Side chains at the interface of a minibinder and a head-tail adaptor protein

The surface that the binder covers is made of several strands and the loops beside them on a head-tail adaptor protein from Arsenicicoccus. It offers nonpolar side chains, exposed backbone groups that can make hydrogen bonds, and some positive charge. The binder is a helical protein of 73 residues. All structures and effects on binding described here are computed, with each outcome judged from how a structure prediction model rates the interface, and none is measured.

Target sequence: MKLSDQIEIVTARTWEDGFGEVQYDWAHPTLVWTLPAQVTYLSTALNDGGGDFMLSQELRVIVPVVGFDAAKHRVRWRGTLYQANGQPLIRMRGGTPHHLTIPIKLVTG

Starting binder sequence: SEDDEKWDRIIRLLNARLKVFYEKNNRPIKEFNSESDIIEFQQTIDDEELARLFNSAYSELYLESFADEDEDQ

Co-folded model of the target and the binder:
Amino acid sequence: MKLSDQIEIVTARTWEDGFGEVQYDWAHPTLVWTLPAQVTYLSTALNDGGGDFMLSQELRVIVPVVGFDAAKHRVRWRGTLYQANGQPLIRMRGGTPHHLTIPIKLVTG
Amino acid sequence: SEDDEKWDRIIRLLNARLKVFYEKNNRPIKEFNSESDIIEFQQTIDDEELARLFNSAYSELYLESFADEDEDQ
């Protein structure tokens, strides 16, 4: 296992508006962790349904075992923001935790 | 096993580094006894200095133990 890449785990900045409601700002995320990582391409697909925004790219990120919450956290890699694409998985070796695998995909919007 | 020894070392050294923080801030010492405790702790951190200290120490110790396994001489 070679962790020769680097990723950032980020969360949305939050603020309370004049009505007391919490607002989320994914345009200006807050850094949670900087981690050594291995980033692997899983697939790239073009949507053939005619939508210009249907290009998807799926990646796998391997990191040290960490607490990643798909509801709160996103991954930033090489300046691009990705969201979790399924459950993060703790990978075992010899019956003990070894690393975390996080499937991710581009945030489109 | 070999991985068990690596985790035991990570746990001991991580506990030692975080103990300094708890003593400095006059807080009850929390210790890890297993990898599961580390994962659980990361999800509940509520202090920015503790989070930075933990993440830096853990990442360093993990890299020393696991990251270059395939390149050993």

At the outset, the binder's first helix places D3 and K6 near target R93, and W7 against target V65 and P97. The second helix lies along target V65 to G67 and also touches P97. The third runs from target W33 and P36 to P64 and H98, and the tail returns to target R93.

The mutant carrying N55V and D70L is inferior to the starting design by the score. Binder N55, in the third helix, rests against target W33, while D70, in the tail, only grazes target M1. Both replacements exchange a polar group for hydrocarbon, but the mutant cannot be placed reliably on the target and their effects cannot be separated.

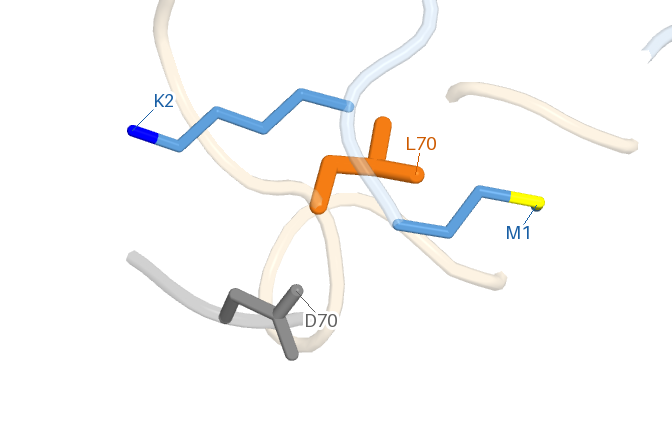
D70L near target M1 and K2, with the mutant overlaid on the earlier pose and the old side chain in gray, the new one in orange and target residues in blue. In every panel, a dashed line is a polar contact in that particular model; the discussion ignores those that don't recur across predictions.

Y58V is predicted to bind more weakly. Binder Y58, in the third helix, lies against target P64 and V65 and hydrogen bonds to the V65 backbone. Valine has neither the reach of the ring nor its hydroxyl, which may explain why the model finds no dependable placement.

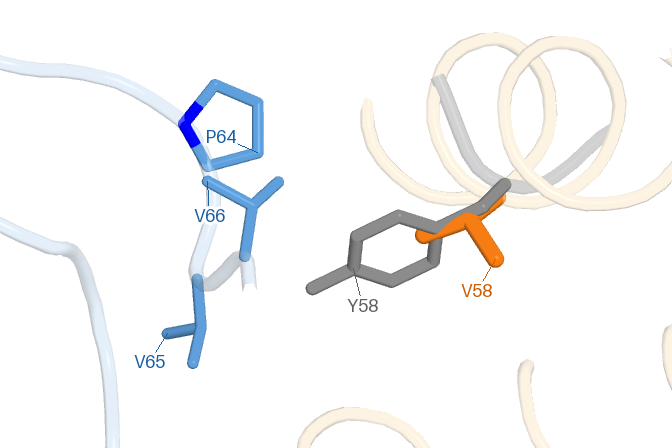
Y58V overlaid on the earlier pose, beside target P64, V65 and V66.

With D4E, the design is far superior by the score, and this mutant becomes the best design so far. The replacement lengthens an acidic side chain in the first helix by one carbon. Either residue merely brushes target T96, although neighboring binder D3 now settles against it. Glutamate generally suits a helix better than aspartate and may steady this end of the binder, but the contacts do not explain so large a gain.

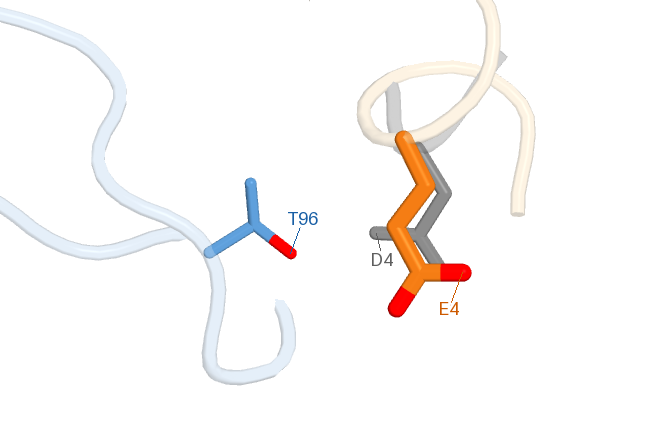
D4E beside target T96.

Combining E35R with E71R gives much weaker predicted binding than the best design so far, which retains E4. Binder E35, in the second helix, touches target P97, and E71, in the tail, scarcely meets target M1. The mutant's position is uncertain. Two charge reversals could be unwelcome on a surface bearing target R93, though neither is tested alone.

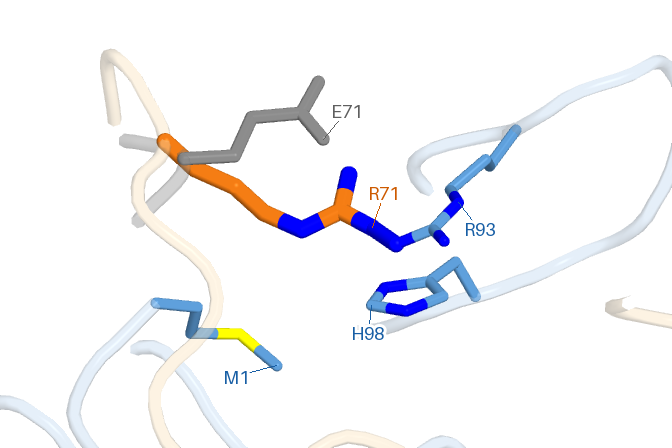
E71R with target M1, R93 and H98.

When E35R is paired with E69D, the mutant is inferior by the score. Binder R35 still touches target P97. In the tail, D69 keeps the salt bridge to target R93 and the hydrogen bonds to target M1 and H98, and also rests against H98. Target V66 gains contact with binder I39 and loses it with Y58. These small shifts offer no clear cause for the decline.

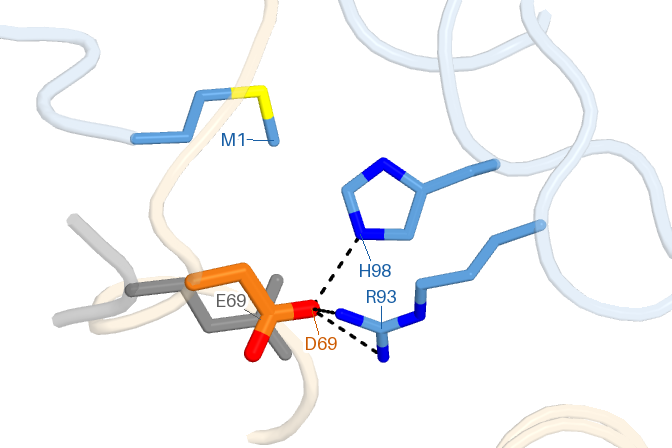
E69D among target M1, R93 and H98.

The pair F54Y and F66E is predicted to bind far more weakly, and no convincing arrangement of the complex emerges. These third-helix phenylalanines lie against target W33 and H98, respectively. One replacement adds a hydroxyl to a nonpolar contact and the other exchanges a ring for a charge, so either could be responsible.

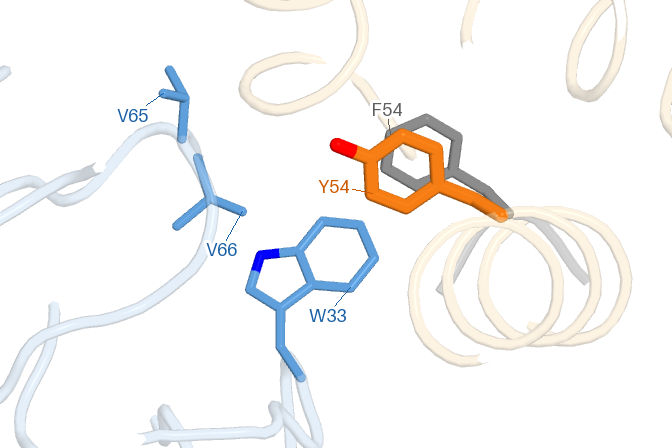
F54Y overlaid on the earlier pose, near target W33, V65 and V66.

D3S together with I45L is inferior by the score. Binder S3 hydrogen bonds to the backbone of target R93 but gives up aspartate's salt bridge and its contact with target T96. In the loop after the second helix, L45 only skims target W33, against which I45 sat. New contacts from binder Y62 to target H98 and from E69 to target R93 apparently do not compensate.

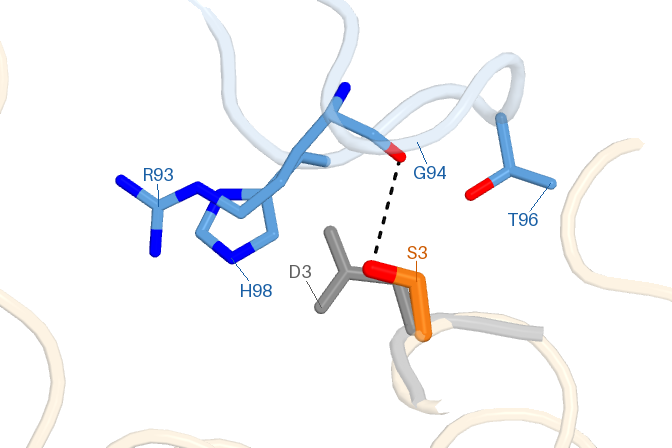
D3S with target R93, G94, T96 and H98.

N55Q leaves predicted binding essentially unchanged and is not adopted. In the best design so far, binder N55 touches target W33 and hydrogen bonds to the backbone of target T34. Glutamine does both and also leans on T34, suggesting that an amide of either length serves here.

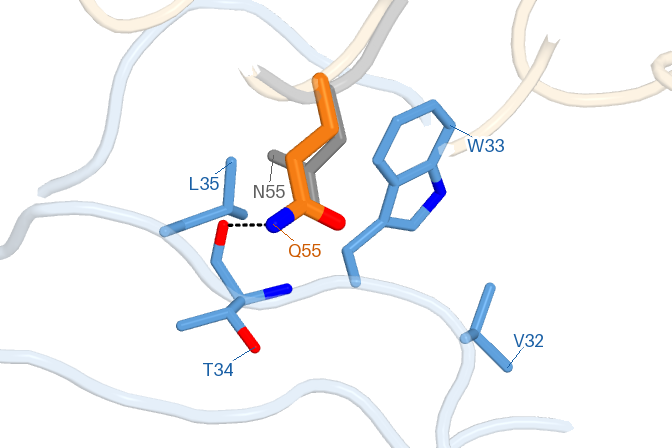
N55Q alongside target V32, W33, T34 and L35.

For L63A, predicted binding is much weaker. Binder L63, in the third helix, fits against target L3 and P36, whereas alanine keeps no consistent contact. A methyl group is probably too short to cover this nonpolar patch.

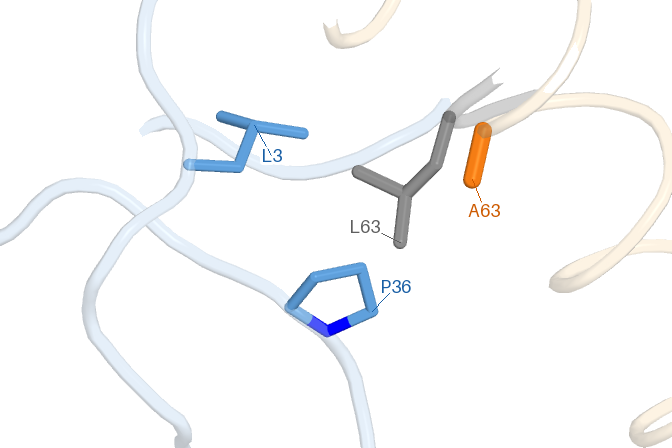
L63A opposite target L3 and P36.

The mutant Q42I is far inferior by the score. Binder Q42 extends from the second helix to target W33 and V66 and hydrogen bonds to the backbone of target G67. Isoleucine leaves the pose in doubt. Being shorter and branched close to the backbone, it may lose the bond without filling the space.

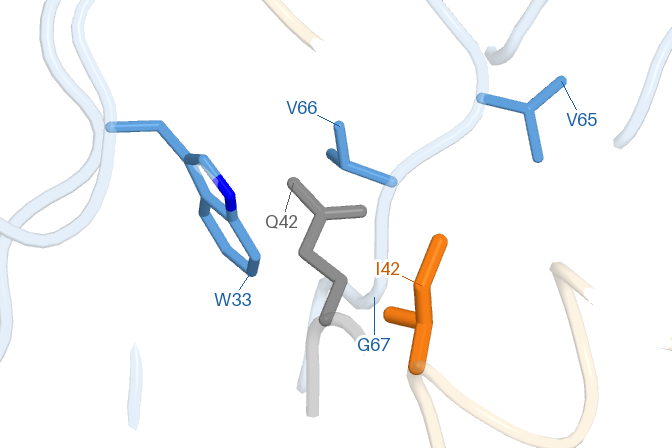
Q42I near target W33, V65, V66 and G67.

Y62V greatly weakens predicted binding. From the third helix, binder Y62 meets target M1, L3 and P64 and hydrogen bonds to the backbone of target H98. Valine is unlikely to span these separate stretches of chain, and the model cannot settle on a placement.

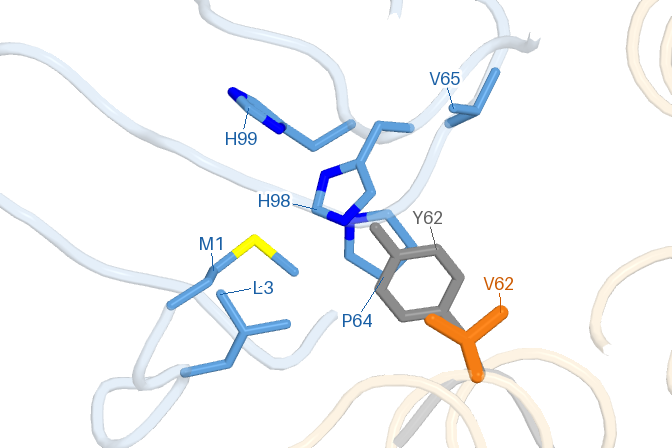
Y62V overlaid on the earlier pose, with target M1, L3, P64, V65, H98 and H99.

Q42F is predicted to bind more tightly and joins E4 in the best design so far. The hydrogen bond to target G67 goes, but the ring lies against target W33, V66 and G67 and reaches I9 and H73. Binder Q43 gains a backbone hydrogen bond with target K72 and E48 meets target L31, while F54 leaves target W33. Set beside Q42I, this suggests that the site rewards reach and a broad, flat shape, and that nonpolar character alone is not enough.

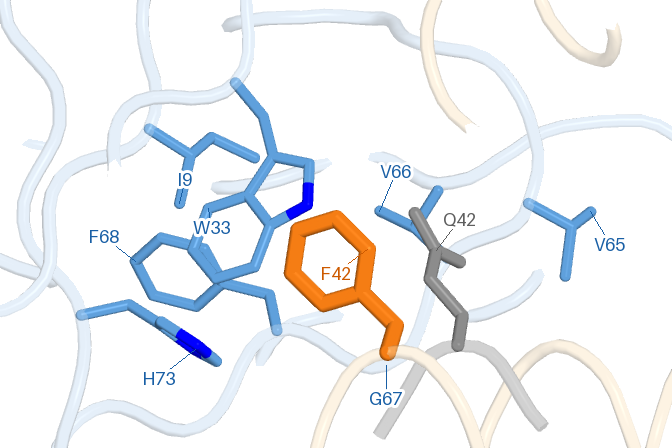
Q42F among target I9, W33, V65, V66, G67, F68 and H73.

By the score, Y62Q is far inferior, and its position on the target is unresolved. Glutamine can make hydrogen bonds but lacks the ring that binder Y62 sets against target M1, L3 and P64. With valine also faring poorly, the size and shape of tyrosine appear to matter.

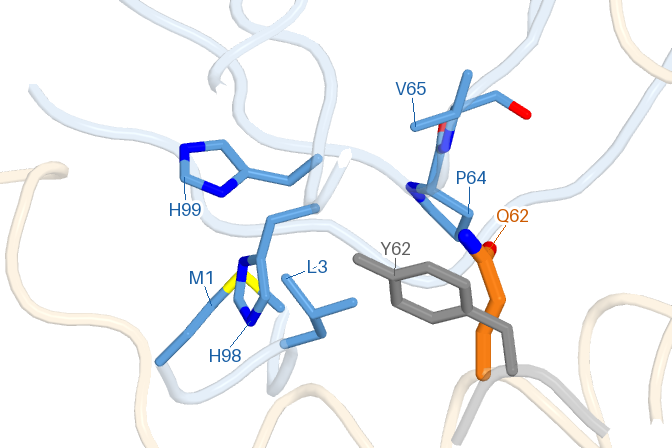
Y62Q overlaid on the earlier pose, with target M1, L3, P64, V65, H98 and H99.

A mutant with D3E and I45T is expected to bind far more weakly. The first replacement lengthens the acid that pairs with target R93, and the second puts a smaller, polar side chain where binder I45 covers target W33. Both could disturb a close fit, but there is no trustworthy pose to tell them apart.

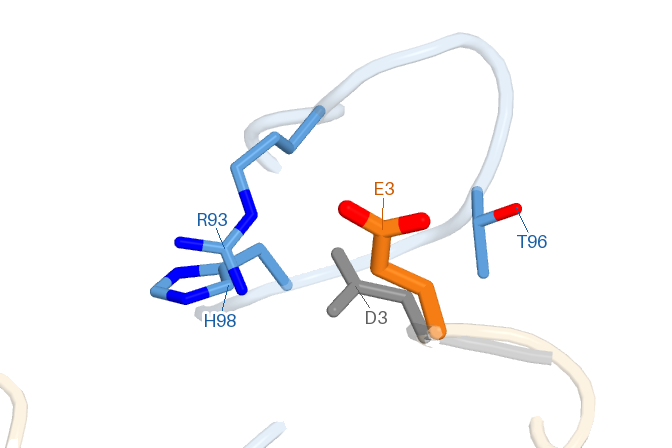
D3E overlaid on the earlier pose, near target R93, T96 and H98.

D3S with A67M is far inferior by the score, again without a well-defined complex. Serine removes the charge facing target R93, and methionine adds bulk in the tail, where binder A67 hardly reaches target M1. Each mutant altered at position 3 has declined, but always in company with another replacement, so the case for aspartate is only suggestive.

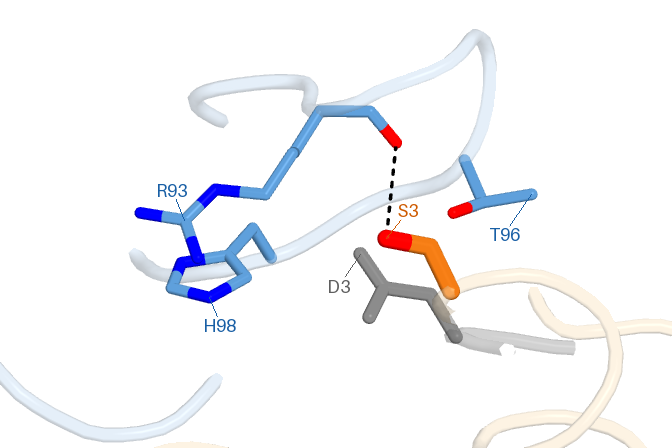
D3S near target R93, T96 and H98.

E35V and S59V together give tighter predicted binding, and both are carried forward. Binder V35 keeps the contact with target P97 and adds V65, while V59, in the third helix, touches target P36 as serine did. Elsewhere, binder E4 settles against target T96, A51 meets target L31 and F54 returns to target W33, although Y62 and L63 lose target L3. Both valines bring hydrocarbon to nonpolar partners, a plausible benefit that cannot be assigned to either alone.

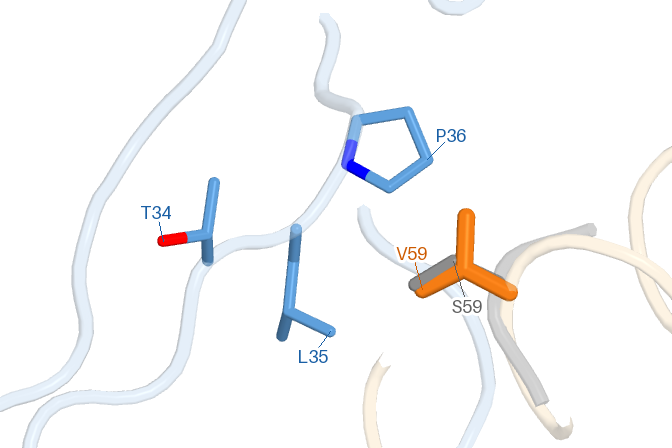
S59V beside target T34, L35 and P36.

N55L is inferior by the score to this new best design so far. Binder L55 keeps the contact with target W33 and adds L35, but cannot hydrogen bond through its side chain to the T34 backbone. Binder A51 also loses target L31. Since glutamine is tolerated and the earlier valine-containing mutant declines, this position seems to prefer an amide.

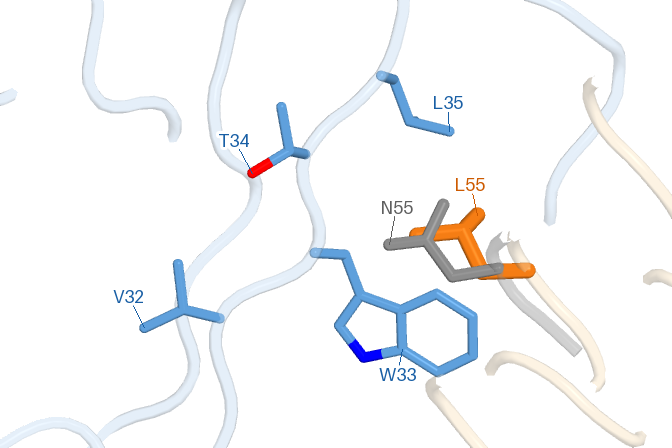
N55L alongside target V32, W33, T34 and L35.

With I39Y, predicted binding is weaker. In the second helix, binder I39 lies against target V65 and G67. Tyrosine keeps G67 and reaches V66 and I90 but leaves V65. Although binder D70 gains a hold on target M1, F42 loses target I9 and H73, and Q43 loses its bond to target K72. The larger ring may nudge the helix away from the fit that suits F42.

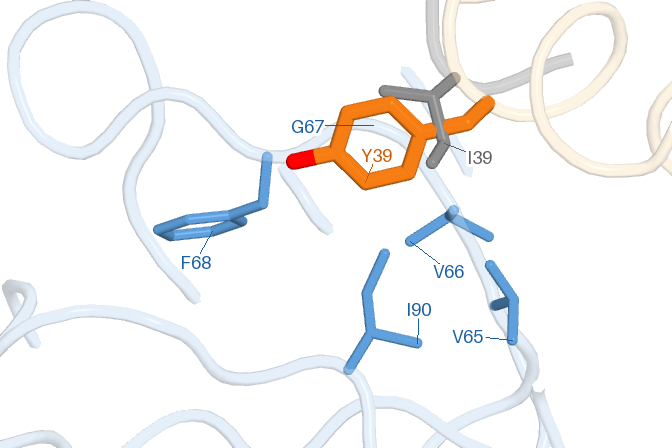
I39Y with target V65, V66, G67, F68 and I90.

The best design overall carries D4E, E35V, Q42F and S59V. It is far superior to the starting design by the score, and its interface is predicted with confidence.

Final binder sequence: SEDEEKWDRIIRLLNARLKVFYEKNNRPIKEFNSVSDIIEFFQTIDDEELARLFNSAYVELYLESFADEDEDQ

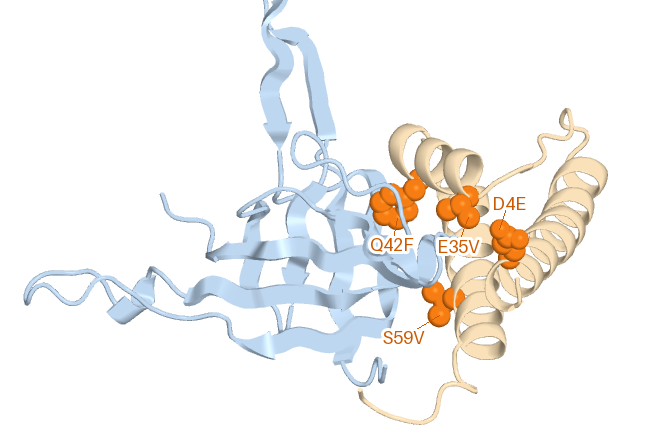
The whole final complex, with the target in pale blue, the binder in pale orange and the side chains that differ from the start as orange spheres.

On this target, the predictions favor aromatic side chains at three central binder positions: phenylalanine at 42, reaching between target W33 and H73, and tyrosines at 58 and 62, which cover target P64 and bond to the backbone at V65 and H98. Around them, they favor aliphatic residues of moderate size, with leucine at 63 against target P36, isoleucine at 39 against target V65, and the valine pair at 35 and 59. Binder position 55 appears to need an amide for the backbone of target T34, and glutamate is preferred to aspartate at 4. The best design also keeps D3 and E69 paired with target R93, I45 and F54 against target W33, and F66 against target H98, though none of these is tested singly.

The predictions argue against shortening the side chain at binder position 58, 62 or 63, and against isoleucine at 42, tyrosine at 39 or leucine at 55. Less certainly, they disfavor exchanging the binder's acidic residues for arginine.